Designing a binder for a mixed strand-and-loop site on a lipocalin-like domain

The site on this target poses a chemical problem: greasy and charged surfaces lie side by side. Exposed strands offer leucine, alanine, phenylalanine and tyrosine side chains, which call for nonpolar partners. Close by are histidines and acidic residues, which call for polar or charged ones, and loops rich in glycine, alanine and proline, which offer little side chain to hold. A small binder must satisfy all of these at once.

The target is a lipocalin-like domain-containing protein from Acidobacteriaceae, and the binder is a 67-residue minibinder. Every structure and every outcome below is a model's prediction; no experiment has tested any of them.

Target sequence: MRYLLAVLLLAAATLRPLAAQPAAPTPATDTLSSLDFLLGSWAAKTDAPAGTAGANANGTYAFRRDLDGHVLSRTSSADSCKGPQNFDCTHHDQLTIFADPHGLGASHNTSLFALYLDSEGHVIYYTVSTPDPHTAVFLSQGPPSAPKFRLTYHLEGIGPKAVMSGKFQLAAPGSDDFHSYLEWSGTKM
Starting binder sequence: MEKITLEAIVLEPLPENKAKLIFFFERENGEEFVYIYRFERTPENTPERVAKEVLDYLSKEYRIRRK

The two are predicted to dock like this:
């Protein structure tokens, strides 16, 4: 049901009826283009922080434009996975990134948003910020009673030596004290 | 045996009676990390019971201080 609703999104109908914007809107494609440093396929090695010591996964993830450039999609596959007791090596997920300057962006400090869905039934709505040209920060939106999630990608270097680092962090409800869960580094394929 | 401080335990419910317990820890050097344990909730398998079992398991590797 949920994924069928995402497929039926009608962009033209959803953009026009919105209330007057408090600030000049940013065009959707220009805003999304700030994430172009993510584009491509990345060979990644995941090391768990010490709290999940022994968890390792090697694989590939890719950021690609879809829907005629209106979204940026992350997909992934694992080549190998090993972890401590209860680590889920069958996990898989989707991350879809989009600009919504006239809708959600009218009430947020960003025009970029993402939807995360996974094989465990998690649904995470993110705001996306670009604090510099090579960093993307995804911060979860949810009720005060829920934990917070922060996903950070940072590109360091250029060309074949470039490294895309990733970090996934959690904070307890009511806290902004983020604790690391997973960290990885990737090289462009 | 490494010492870590337990700061919080958070329950995250999931569909179909599944859940996660999220354990928030700090190392002596100040580094902050989480341990996540997945389980199915049943009348016998309560979050409190599961949390105790996970802490007992982790105590084989860590000296856990509560705060």
């Amino acid at each position: 049901m949920r994924y069928l609703l995402a497929v039926l999104l009608l962009a033209a109908a959803t953009l026009r009826p919105l209330a007057a914007q408090p600030a000049a809107p940013t065009p959707a494609t220009d805003t999304l283009s700030s994430l172009d440093f993510l584009l491509g396929s990345w060979a990644a090695k995941t090391d768990a922080p010490a709290g999940t010591a022994g968890a390792n996964a090697n694989g590939t993830y890719a950021f690609r434009r879809d829907l005629d450039g209106h979204v940026l999609s992350r997909t992934s596959s694992a080549d190998s996975c090993k972890g401590p007791q209860n680590f889920d090596c069958t996990h898989h997920d989707q991350l879809t990134i989009f600009a919504d300057p006239h809708g959600l962006g009218a009430s947020h400090n960003t025009s970029l948003f993402a939807l995360y869905l996974d094989s465990e039934g998690h649904v995470i709505y993110y705001t996306v910020s670009t604090p510099d040209p090579h960093t993307a920060v995804f911060l979860s939106q949810g009720p005060p009673s829920a934990p917070k999630f922060r996903l950070t990608y940072h590109l360091e270097g250029i060309g074949p030596k470039a490294v895309m680092s990733g970090k996934f962090q959690l904070a307890a409800p009511g806290s902004d004290d983020f604790h690391s869960y997973l960290e990885w580094s990737g090289t462009k394929m | 045996m490494e010492k870590i401080t337990l700061e919080a335990i958070v329950l995250e419910p999931l569909p179909e009676n599944k859940a996660k317990l999220i354990f928030f820890f700090e190392r002596e050097n100040g580094e902050e990390f989480v341990y996540i344990y997945r389980f199915e909730r049943t009348p016998e398998n309560t979050p409190e019971r599961v949390a105790k079992e996970v802490l007992d398991y982790l105590s084989k590797e860590y000296r856990i201080r509560r705060k």

The starting binder lays three strands against the site. Its Phe24 and Val34 cover target Leu170 and His179, its Phe33 sits on the loop at target Ala50 and Gly51, and its Lys20 and Arg38 reach target Glu120. Each candidate below changes the working design, which is the best design so far.

1. Q: Binder residue 32 is on strand 3, facing target His179 and Asp177. What does the substitution E32I do?
A: The candidate is far less likely to bind, by the model, so Glu32 stays. Glu32 packs against target His179, pairs backbone to backbone with target Ser180, and holds its negative charge near that of target Asp177. Ile32 removes the like charge, yet the model finds no pose it can trust, so the new contacts can't be read. The contacts don't explain why the loss is so large.

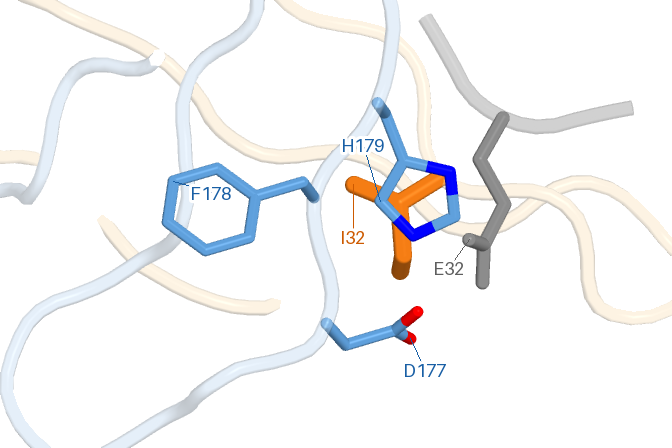
Close-up of E32I, with the old side chain in gray, the new one in orange, and target residues Asp177, Phe178 and His179 in blue. These views use one predicted model apiece and draw its polar contacts as dashes; some don't hold up in repeat predictions, and the text doesn't count them.

2. Q: Binder Ile36, also on strand 3, rests on target Tyr181. What follows from I36Y?
A: It is expected to be a weaker binder, and the working design keeps Ile36. Tyr36 still packs on target Tyr181 and adds target Leu170, so its own contacts don't account for the drop. Elsewhere, binder Arg38 gains a salt bridge with target Asp88 but no longer packs on Glu120, and binder Arg27 loses its hydrogen bond to the backbone of target Ala50. That lost bond may be part of the cost.

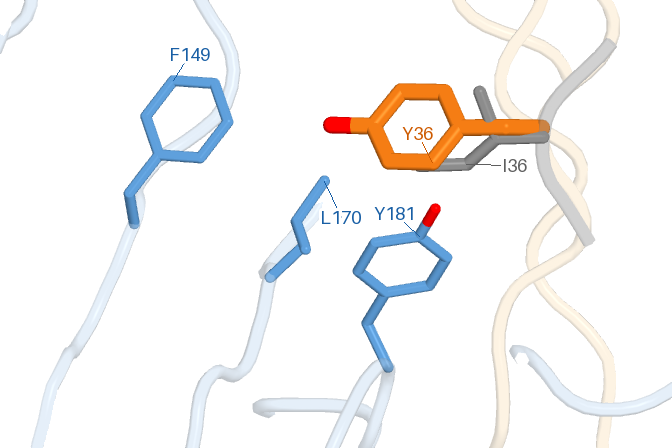
Close-up of I36Y beside target residues Phe149, Leu170 and Tyr181.

3. Q: Three aromatic positions change together in F24Q + F33Y + Y35W, the first on strand 2 and the others on strand 3. How does the candidate fare?
A: Predicted affinity falls sharply, and none of the three is kept. Phe24 packs on target Leu170, Ala171, Ala172 and His179; Phe33 packs on target Ala50 and Gly51; Tyr35 only grazes the nearby loops. The candidate has no reliable pose. Polar Gln24 suits a nonpolar patch poorly, which may matter, but the trial can't separate the three substitutions.

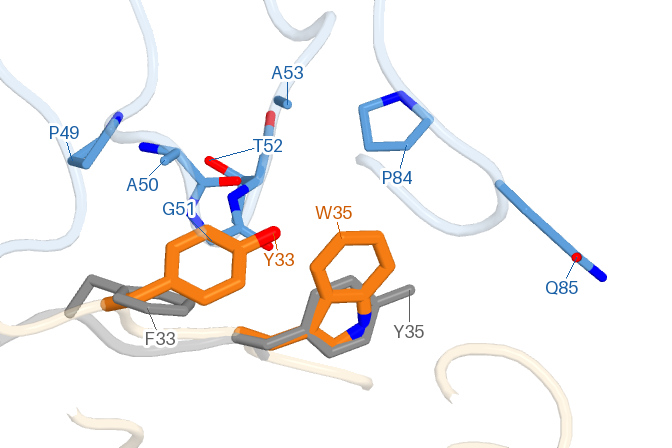
Close-up of F33Y + Y35W, laid onto the earlier design's pose, with target residues Pro49, Ala50, Gly51, Thr52, Ala53, Pro84 and Gln85.

4. Q: F24L changes only binder residue 24 and keeps it nonpolar. Is that enough?
A: No: the candidate is far less likely to bind, by the model, and Phe24 remains. Leu24 keeps its packing on target His179 but loses Leu170, Ala171 and Ala172. The whole pose shifts, and binder Val10 also leaves target Pro173. A likely reason is size: leucine is smaller than phenylalanine and has no aromatic ring, so it covers less of this patch.

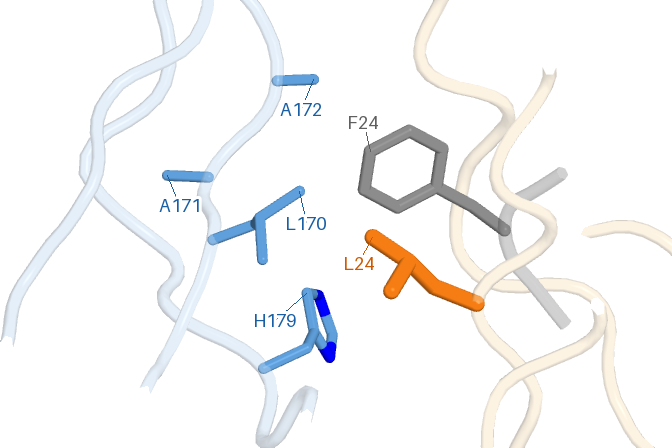
Close-up of F24L with target residues Leu170, Ala171, Ala172 and His179.

5. Q: Binder Lys20, on strand 2, forms a salt bridge with target Glu120 and also hydrogen-bonds to and packs on target His122. What happens when its charge is reversed, in K20D?
A: This substitution is predicted to strengthen binding, so Asp20 joins the working design. Asp20 keeps the hydrogen bond to target His122 but gives up the salt bridge. Binder Glu12 trades its own hydrogen bond with His122 for packing on target Pro147, and Arg38 loses some contact with target Asn86 and Asp88. On paper more is lost than gained, so the contacts don't explain the improvement.

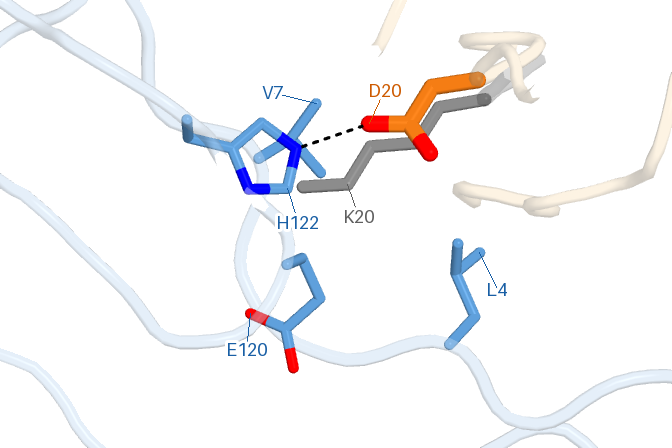
Close-up of K20D with target residues Leu4, Val7, Glu120 and His122.

6. Q: Binder residue 32 comes up again, now as E32K. What does a positive charge do here?
A: Predicted affinity rises, and the working design now carries Lys32 as well as Asp20. Glu32 had set a like charge near target Asp177. Lys32 forms a salt bridge with that residue and packs on it, while keeping the packing on target His179 and the backbone pairing with Ser180. Opposite charges attract, which probably accounts for the gain.

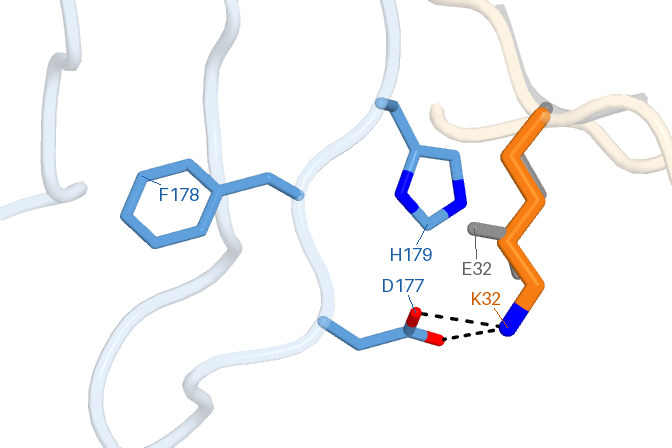
Close-up of E32K with target residues Asp177, Phe178 and His179.

7. Q: F25K + F33E + F39Y replaces three phenylalanines, one on strand 2 and two on strand 3. What is the result?
A: The candidate is expected to be a much weaker binder, and all three phenylalanines stay. Of the three, only Phe33 has firm target contacts, on Ala50 and Gly51; Phe25 just brushes target His179, and Phe39 has no steady contact. No dependable pose emerges. A charged Glu33 would lose the nonpolar packing, a plausible cause, though the grouped trial can't prove it.

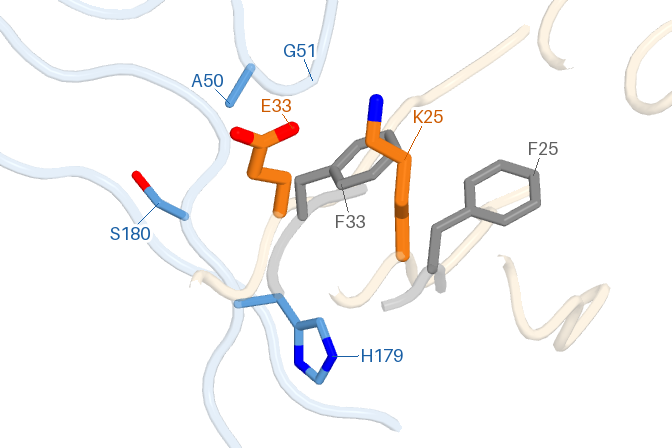
Close-up of F33E + F25K with target residues Ala50, Gly51, His179 and Ser180.

8. Q: Y62F removes a hydroxyl from a binder loop residue that has no steady contact with the target. Does it matter?
A: Predicted affinity hardly moves, and the working design keeps Tyr62. Phe62 makes no steady contact either. The pose does shift, and binder Arg38 loses its salt bridges with target Asp88 and Glu120. Since the prediction stays level without them, those bridges may add little.

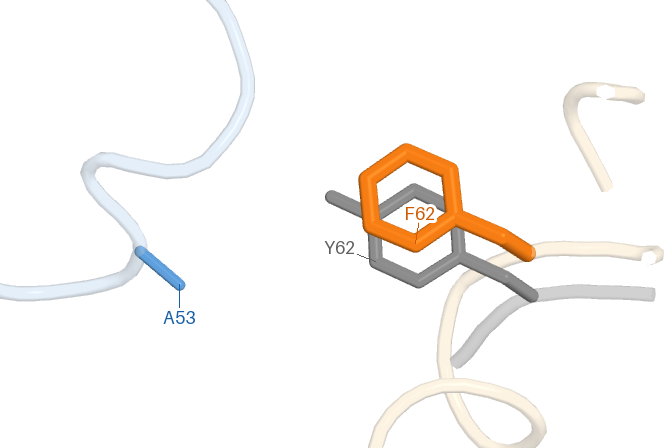
Close-up of Y62F with target residue Ala53.

9. Q: P15H + V34K + Y57R touches strand 1, strand 3 and helix 1 at once. How does the model judge it?
A: It is far less likely to bind, by the model, and the working design is left as it was. Pro15 packs on target Gly121, and Tyr57 on target Met1 and Tyr3. Val34 packs on target Leu170, His179 and Tyr181 and pairs backbone to backbone with Ser180. The candidate's pose can't be trusted. Putting a charged lysine among largely nonpolar contacts may be costly, but this trial alone can't assign the blame.

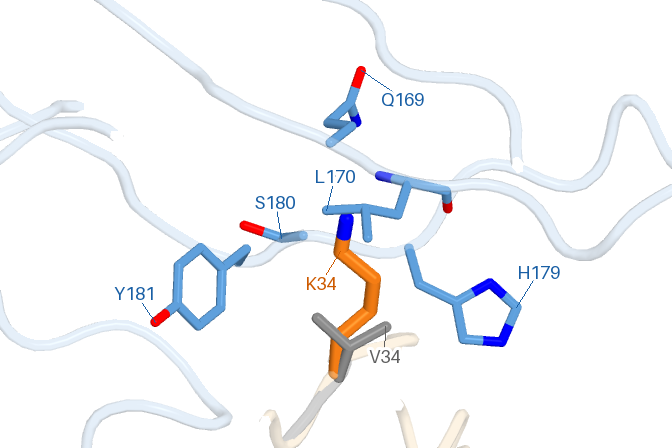
Close-up of V34K, laid onto the earlier design's pose, with target residues Gln169, Leu170, His179, Ser180 and Tyr181.

10. Q: Binder Tyr37, on strand 3, packs on target Arg2 and hydrogen-bonds to its backbone. What does Y37F cost?
A: Almost nothing: the candidate is predicted to bind about as well, and Tyr37 is retained. Phe37 can't make the hydroxyl's hydrogen bond, but it packs on target Met1, Arg2 and Tyr3. Arg38 again loses its salt bridges, and Phe33 its contact with target Gly51. The wider packing may offset these losses.

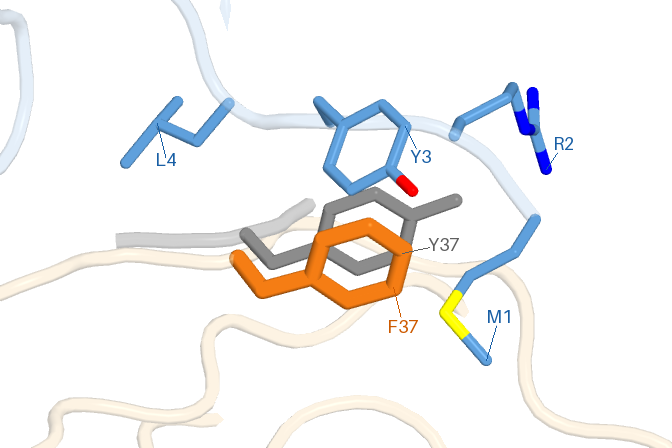
Close-up of Y37F with target residues Met1, Arg2, Tyr3 and Leu4.

11. Q: F33L tests binder residue 33 by itself, exchanging one nonpolar side chain for another. Does leucine serve?
A: It is predicted to weaken binding, so Phe33 stays. The pose shifts, and Leu33 leaves target Ala50 and Gly51 for faint contact with His179 and Ser180. The smaller side chain, lacking a ring, probably holds the loop less well.

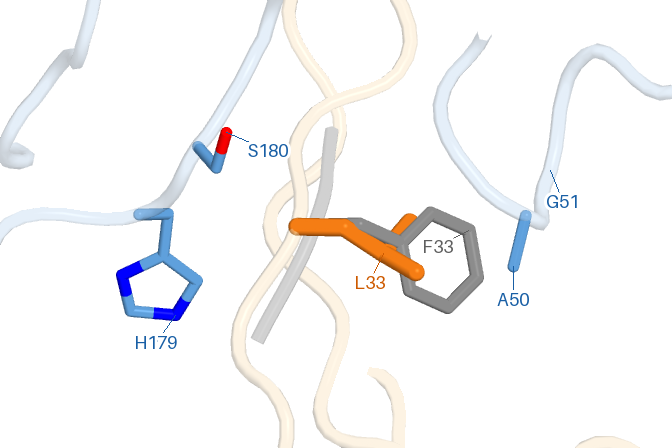
Close-up of F33L with target residues Ala50, Gly51, His179 and Ser180.

12. Q: E12N + Y37A + R38F changes one residue on strand 1 and two on strand 3. What is the combined effect?
A: The candidate is more likely to bind, by the model, and all three substitutions enter the working design. Asn12 keeps the packing on target Pro147. Ala37 gives up Tyr37's contacts with target Arg2. Phe38 still packs on target Glu120, without Arg38's salt bridges to Asp88 and Glu120. Elsewhere, binder Val10 gains target Ala172, Asp20 packs on His122, and Ile22 reaches Pro147, while Pro15 and Phe33 each lose a glycine contact. The added packing may help, but the gain belongs to the group, not to any one member.

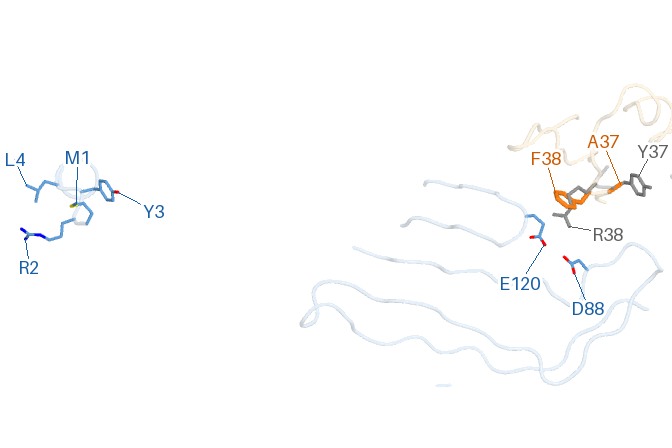
Close-up of R38F + Y37A with target residues Met1, Arg2, Tyr3, Leu4, Asp88 and Glu120.

13. Q: Y57R now appears alone on helix 1. Is it harmful?
A: Predicted affinity is essentially unchanged, and Tyr57 is kept. In this pose Tyr57 only skims target Gly51 and Pro84, and Arg57 has no steady contact, so little is at stake. This makes Y57R an unlikely sole cause of the earlier failure with P15H and V34K, although the working design has changed since then.

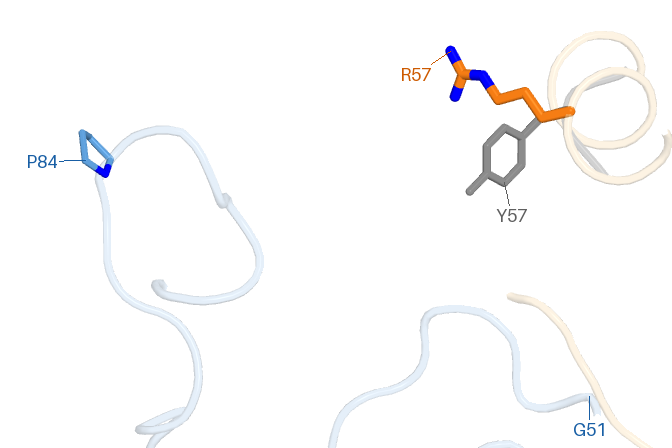
Close-up of Y57R with target residues Gly51 and Pro84.

14. Q: F38H puts a smaller, more polar ring at the strand 3 position facing target Glu120. Is there a difference?
A: None to speak of; the model expects similar binding, and Phe38 remains. His38 packs on target Glu120 and adds Leu4. Binder Tyr35 and Tyr57 gain hydrogen bonds around target Asn86 and Gly51, while Tyr62 loses one to the backbone of Gly51. These changes seem to balance out.

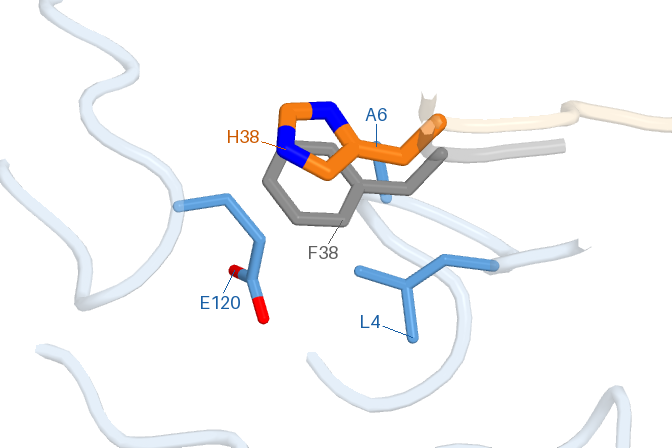
Close-up of F38H with target residues Leu4, Ala6 and Glu120.

15. Q: F38Q removes the ring altogether. Does the position need one?
A: Apparently not, as predicted affinity again holds steady; the working design still keeps Phe38. Gln38 makes only faint contact with target Glu120 and His122, while binder Pro15 regains packing on target Gly121. With Phe, His and Gln all level, this position looks tolerant.

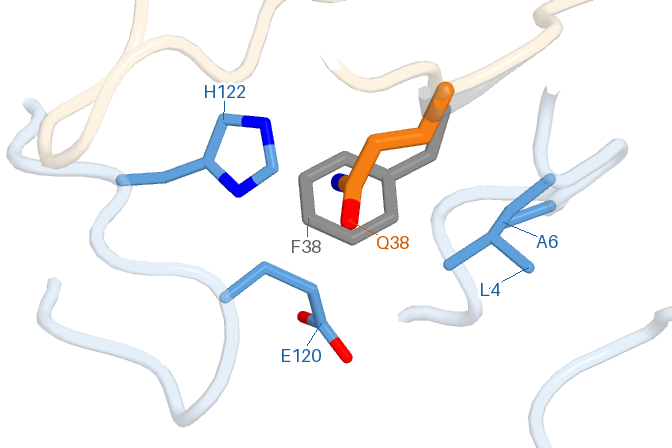
Close-up of F38Q with target residues Leu4, Ala6, Glu120 and His122.

The best design overall is therefore the one carrying K20D + E32K + E12N + Y37A + R38F, and it is predicted to bind far more strongly than the starting binder.

Final binder sequence: MEKITLEAIVLNPLPENKADLIFFFERENGEKFVYIAFFERTPENTPERVAKEVLDYLSKEYRIRRK

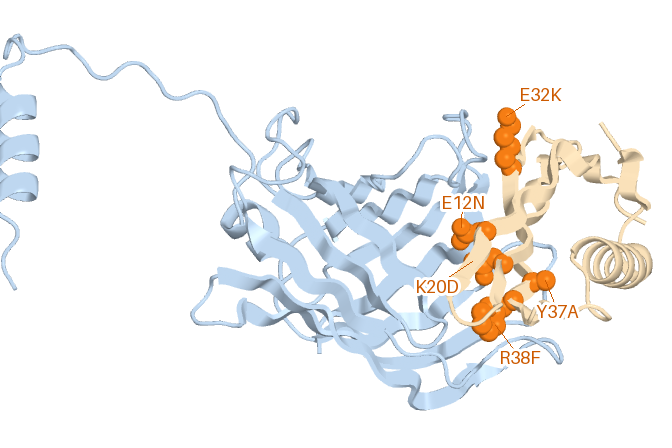
The whole final complex, with the target in pale blue, the binder in pale orange, and the side chains that differ from the start as orange spheres.

What does this target want from a binder? The predictions favor a large aromatic at binder position 24, over target Leu170, Ala171, Ala172 and His179; leucine alone is much worse there. They also favor phenylalanine at 33, against the loop at target Ala50, where leucine is worse. Tyrosine and glutamate at 33 appear only in failed groups, so their own effects remain open. At 32, a positive charge suits target Asp177: lysine is preferred to glutamate, and isoleucine fares far worse.

Position 36 favors isoleucine over tyrosine beside target Tyr181. Val34 fits a largely nonpolar patch, and lysine there is suspect but untested alone. Asp20 is favored over lysine near target His122, for reasons the contacts leave unclear. Asn12, Ala37 and Phe38 help as a set, with no individual credit established. Positions 38, 57 and 62 tolerate the single changes tried, so they look like poor places to seek large gains.

The predictions advise against shrinking the aromatics at 24 and 33, and against leaving a negative charge at 32 facing Asp177. They also caution against counting salt bridges as gains in themselves: those of Arg38 disappear more than once with no predicted loss.